Reading a minibinder's interface with a TadE-like protein

The surface this binder covers is a long helical stretch of the target, greasy at one end and more polar at the other, together with nearby hydrophobic loops. The target is a TadE-like domain-containing protein from an unclassified Chloroflexota bacterium, and the sequence shown may be a single domain of it. The 71-residue binder lays two helices along this surface.

Target sequence: MVVPFFLLLLYGIVEFGRYVYTVQVLNNAAREGARYAIVHGAESGTSSGPMPGGTEISDDPTGENVKDAVRKYAVGVLNPIIFPAQTCPSSPANPCWVTSNQRGDTVTVVAQTTFTLLLPLPVPAITVEGSSTLVVNH

Starting binder: MKKKTRKLVVKTAKKLIKYLKLLKKALKKLEDDDDDDDRVKPAKKLQKADKKLKAEIKKALKAVIKEEEED

All structures and binding effects here are model predictions, and experiments could show something different. Each mutant is made from the current lead, initially the starting binder, and compared with it. Replacements are always in the binder.

The first mutant carries D36P, near the start of the second helix, where the aspartate hydrogen-bonds to and rests against target Y73. The replacement is predicted to be advantageous, and the mutant becomes the current lead. Proline contacts target E32 and Y73, while binder D37 takes over the hydrogen bond. Proline often suits a helix's first turn, and removing an acid near E32 may also help.

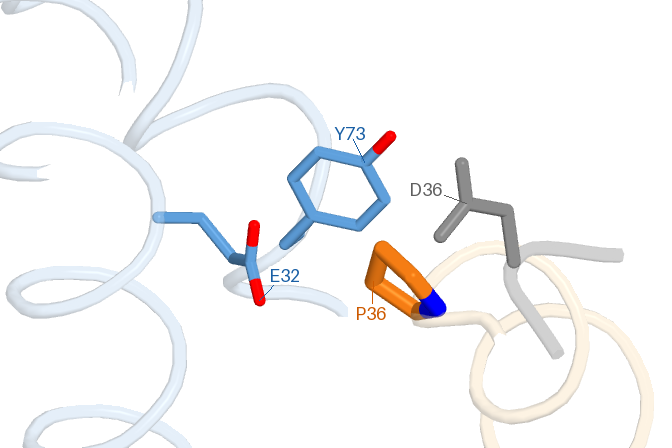
D36P beside target E32 and Y73, with the old side chain gray, the new one orange and target residues blue. The close-ups each come from a single predicted structure, whose polar contacts are dashed; the text follows the consensus of the predictions, so the two can differ.

Next come Y19D and A43G. In the first helix, the tyrosine lies against target V14 and R18; in the second, the alanine touches target V75. Predicted affinity increases, and both replacements join the current lead. The new residues only graze the target, but binder L23 gains contacts with target V14 and R18, and binder K44 reaches target V75. Smaller side chains may let their neighbors settle closer, though neither replacement can be credited alone.

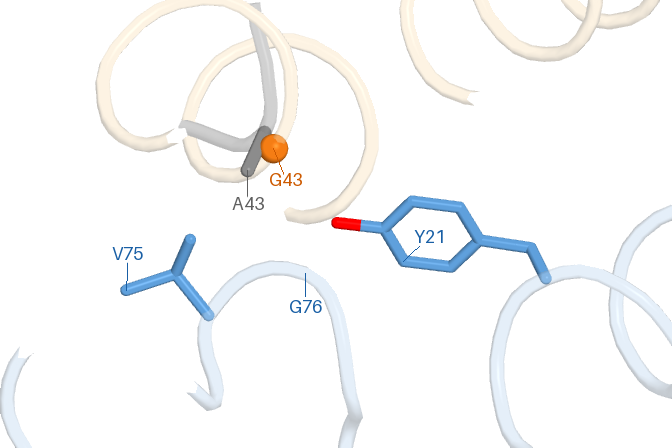
A43G with target Y21, V75 and G76.

L23M and G43W change a leucine that meets target V14, G17, R18 and Y21, and a glycine that skims target Y21, V75 and G76. This mutant is predicted to bind far more weakly. Methionine keeps only G17 and R18, while tryptophan presses on the glycine's three neighbors and target L78. Despite those added contacts, the large ring may wedge the partners apart.

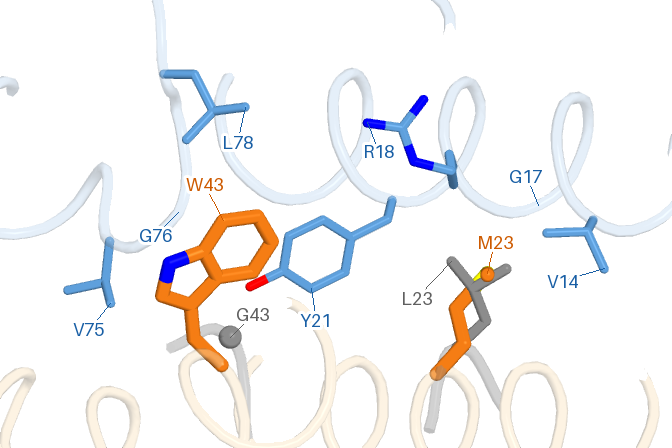
L23M and G43W with target V14, G17, R18, Y21, V75, G76 and L78.

D19I is paired with R39E. The aspartate just brushes target V14, and the second-helix arginine forms a salt bridge with target E32 while sitting near the positive target R31. The pair is computed to be highly unfavorable. Isoleucine rests on V14 and glutamate hydrogen-bonds to target N28, but the glutamate also faces E32. Turning attraction into repulsion is a plausible cause, although D19I may contribute.

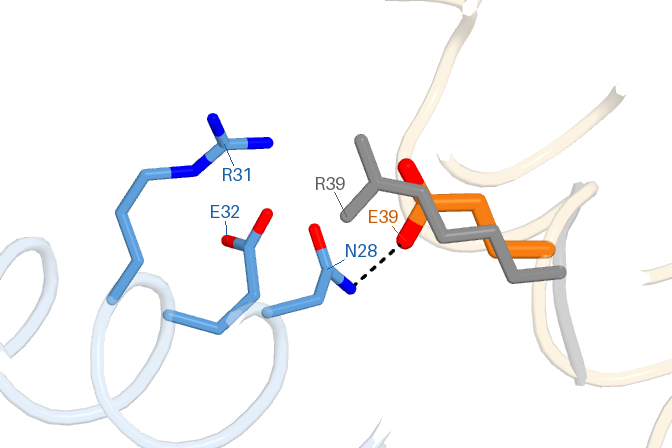
R39E with target N28, R31 and E32.

L53A shortens a second-helix leucine that leans on target L118. The replacement is predicted to be tolerated, and the current lead stays. Alanine hardly reaches L118, and binder L23 loses target V14. Other binder residues also cover L118, which may make this leucine dispensable.

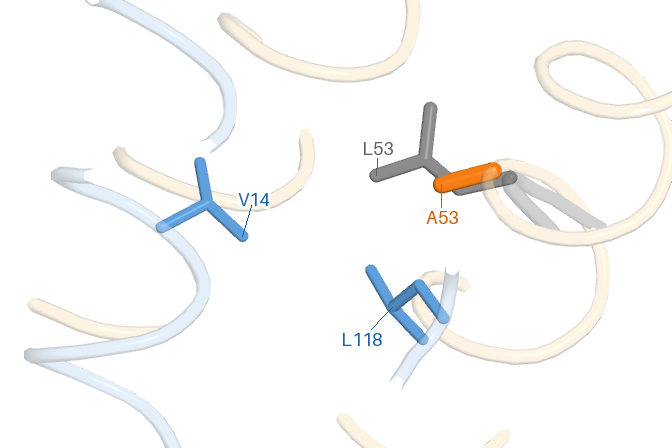
L53A with target V14 and L118.

K51P replaces a second-helix lysine lying against target L78. Predicted affinity is about unchanged, so the replacement is not kept. Proline makes no lasting target contact, and binder Q47 loses its hold on target G76 and V77. Proline usually strains the middle of a helix, and the contacts do not explain the tolerance here.

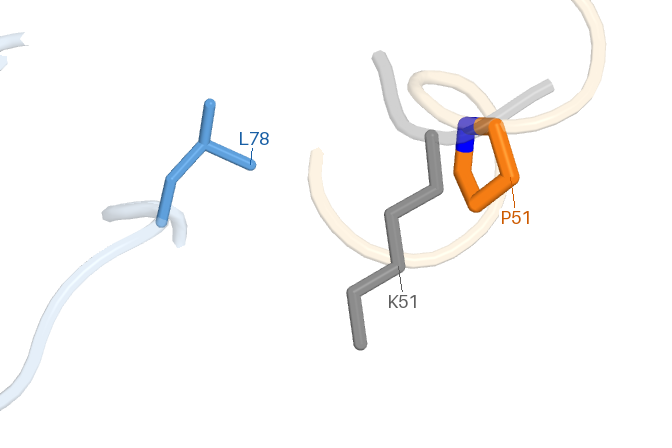
K51P with target L78.

The next mutant combines L30K and G43I. The first-helix leucine nestles among target Y21, Q24, V25 and N28, while the glycine lightly touches the target around V75. By the model, this mutant is much less likely to bind. Lysine holds none of the leucine's contacts, and isoleucine meets target Y21 and V75. Losing a well-seated hydrophobic residue and crowding position 43 could each be responsible.

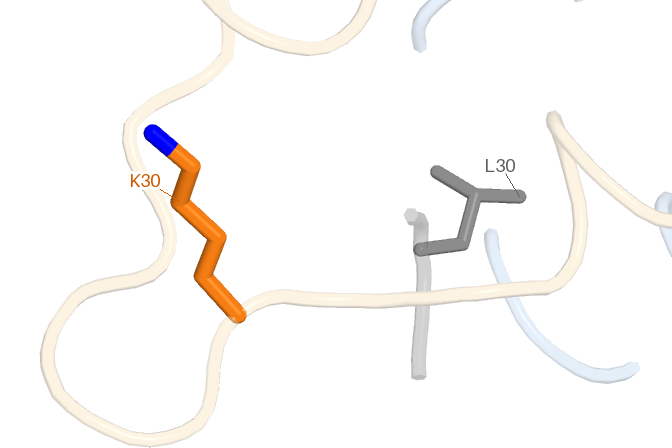
L30K, with the old binder laid onto the new pose and no target residue near enough to draw.

L30F and P36F put aromatic rings in place of that same leucine and the proline beside target E32 and Y73. Predicted affinity decreases sharply. F30 keeps all four of the leucine's partners, and F36 touches target K72 and Y73, while binder D37 loses its hydrogen bond to Y73. The rings may be too bulky, but the contacts alone hardly explain so large a drop.

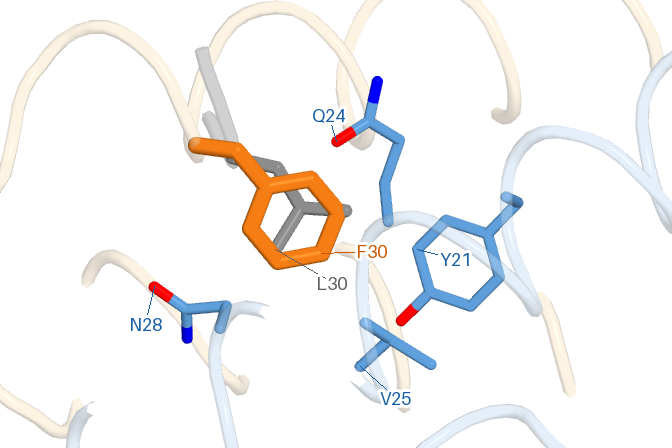
L30F with target Y21, Q24, V25 and N28.

V9A and K54R alter a first-helix valine touching target V3 and a second-helix lysine resting on target L118. Together they are predicted to be severely damaging. Alanine only grazes target V3 and L7, and binder T12 loses L7. Arginine keeps L118 but comes close to target R18. Thinner hydrophobic packing and repulsion between the arginines are both candidates.

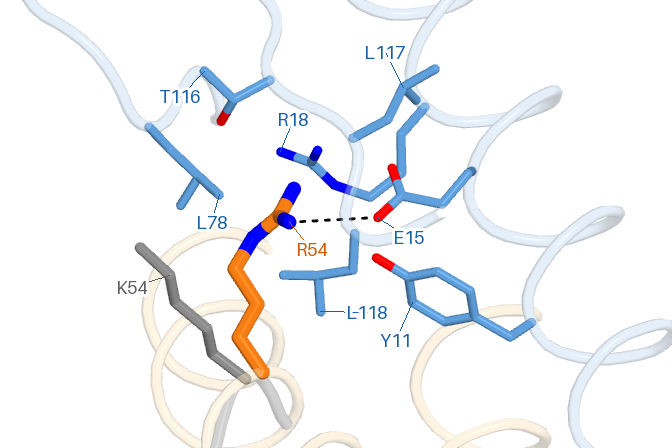
K54R with target Y11, E15, R18, L78, T116, L117 and L118.

L23Q and P36L replace the leucine spanning target V14, G17, R18 and Y21, and the proline against target E32 and Y73. The mutant is about as likely to bind, by the model, and is set aside. Glutamine keeps G17 and R18 and hydrogen-bonds to the backbone of V14, perhaps offsetting lost packing. Leucine meets target K72 and Y73, so proline seems not to be essential at 36.

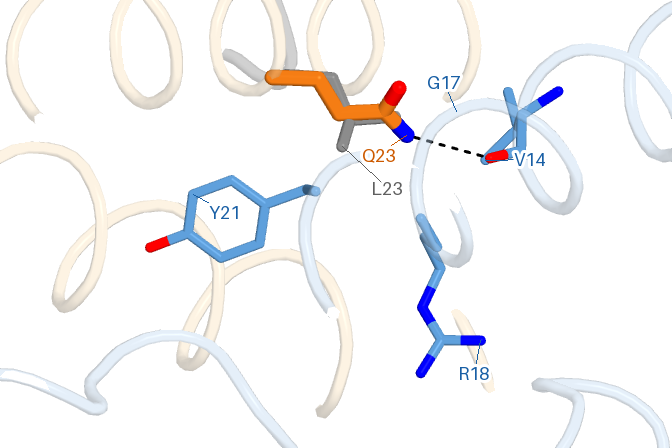
L23Q with target V14, G17, R18 and Y21.

L23Q appears again with V40W, which replaces a second-helix valine touching target Y73. This combination is predicted to bind more weakly. Glutamine makes the same contacts as before. Tryptophan lies against target K72 and V75 and hydrogen-bonds to the K72 backbone, while binder D37 loses its bond to Y73. Since the previous mutant accommodates L23Q, the bulky tryptophan is the likelier cause.

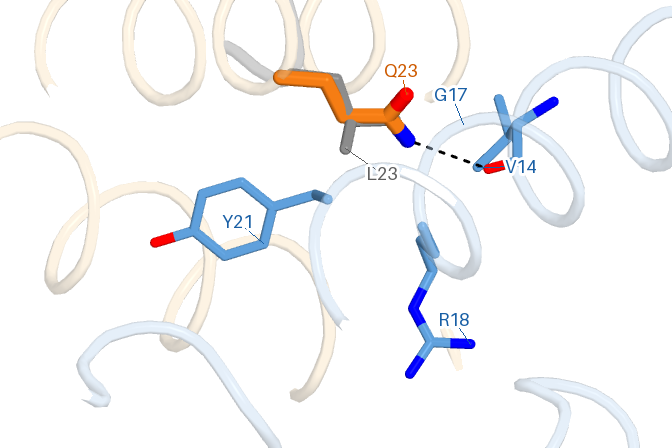
L23Q, here accompanying V40W, with target V14, G17, R18 and Y21.

E31Q and L61F change a first-helix glutamate with no stable target contact and a second-helix leucine that touches target L119. The pair is computed to be favorable, and this mutant becomes the current lead. Glutamine hydrogen-bonds to target Q24, and phenylalanine spreads across target L7, L8, Y11 and L119. The ring appears to fill a hydrophobic patch that leucine only borders, though the hydrogen bond may share the credit.

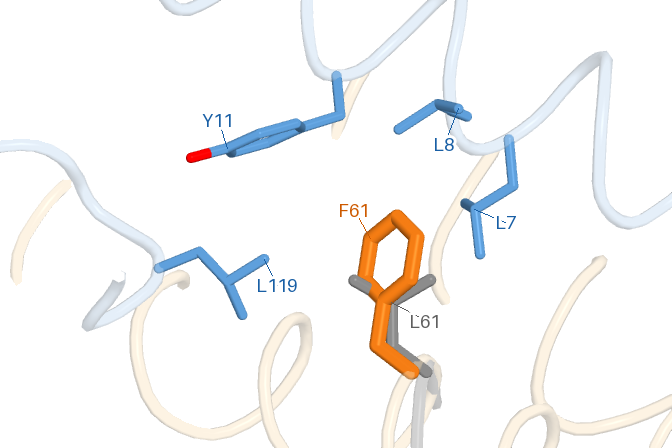
L61F with target L7, L8, Y11 and L119.

L23Q is now made alone, where the leucine contacts target G17, R18 and Y21. It is predicted to be tolerated, with no gain, and leucine stays. Glutamine touches G17 and again bonds to the target V14 backbone. This supports the idea that a polar side chain can serve here if it finds a partner.

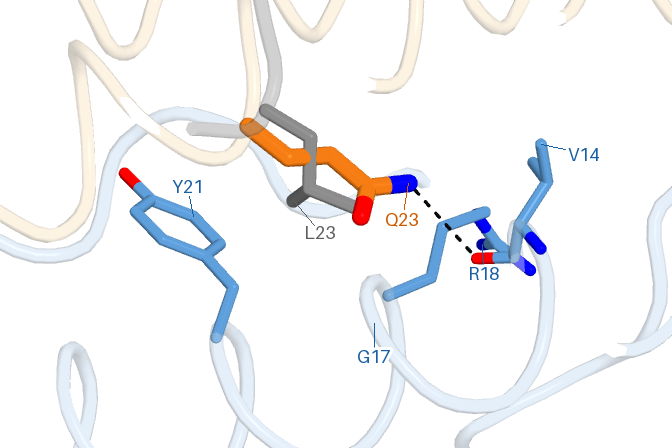
L23Q on its own, with target V14, G17, R18 and Y21.

L30I and I57F replace the leucine among target Y21, Q24, V25 and N28, and a second-helix isoleucine against target Y11, L118 and L119. Predicted affinity decreases steeply. I30 loses N28, F57 loses L118, and binder M1, T12 and L20 each shed a contact. Both replacements remain hydrophobic, so shape probably matters at one or both sites.

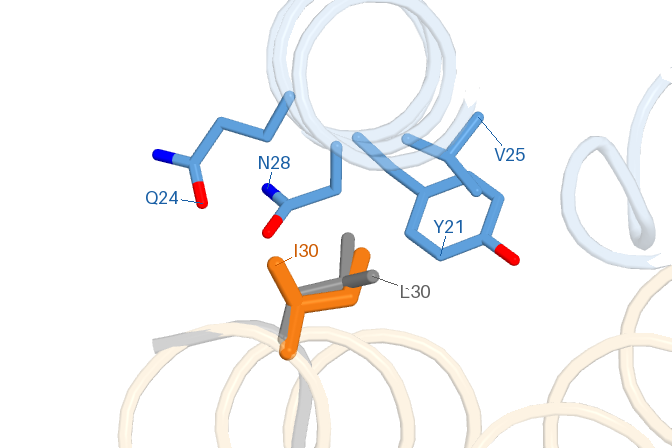
L30I with target Y21, Q24, V25 and N28.

L27I comes with Q47E. The first-helix leucine touches target V20 and Y21, and the second-helix glutamine rests on target G76 and hydrogen-bonds to the backbone of target V77. The pair is computed to be about neutral and is not carried forward. Isoleucine retains only Y21, while glutamate contacts both loop residues and bonds to the G76 backbone. One backbone bond may simply substitute for the other.

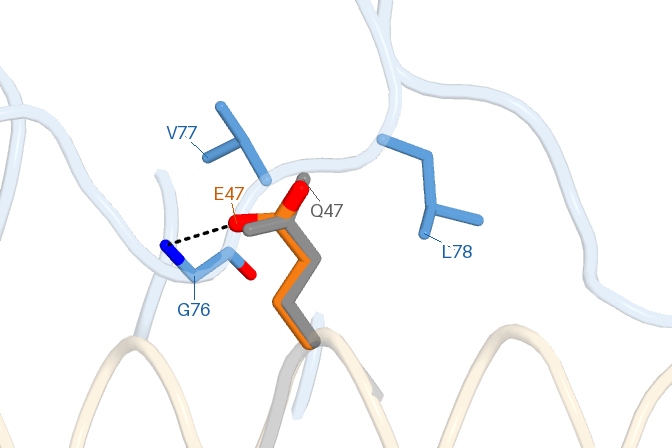
Q47E with target G76, V77 and L78.

K54Y replaces the lysine lying on target L118. By the model, the mutant is less likely to bind, and the current lead stands. Tyrosine keeps L118 and adds target P120, so the contacts do not explain the loss.

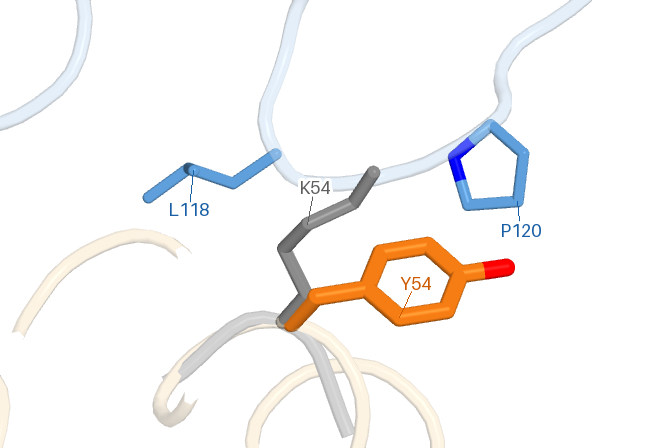
K54Y with target L118 and P120.

The best design overall carries Y19D, E31Q, D36P, A43G and L61F. It is predicted to bind far more tightly than the starting binder, and the model is confident in its interface.

Final binder: MKKKTRKLVVKTAKKLIKDLKLLKKALKKLQDDDDPDDRVKPGKKLQKADKKLKAEIKKAFKAVIKEEEED

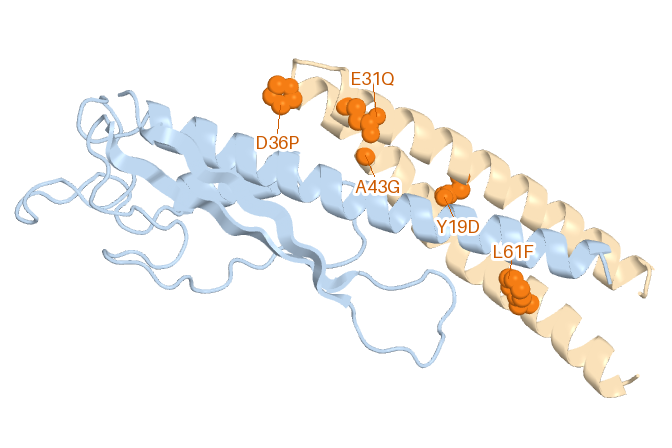
The whole final complex, with the target pale blue, the binder pale orange and side chains that differ from the start as orange spheres.

For this target, the predictions favor well-fitted hydrophobic side chains along the helical surface. Binder V9, L16 and L20 cover its greasy end, L30 sits among target Y21, Q24, V25 and N28, and I57 and F61 bridge target Y11 and L119. Toward the polar end, they favor proline or leucine at binder 36, arginine at 39 facing target E32, and glutamine at 31 reaching target Q24. Binder 43 appears to suit glycine, and 54 lysine. Positions 23, 27, 47, 51 and 53 allow some variation.

The predictions argue against bulk at binder 40 or 43, an acid at 39, tyrosine or arginine at 54, trimming V9, and reshaping L30 or I57. Except for K54Y, these warnings come from paired replacements, so the blame assigned to any one position remains an inference.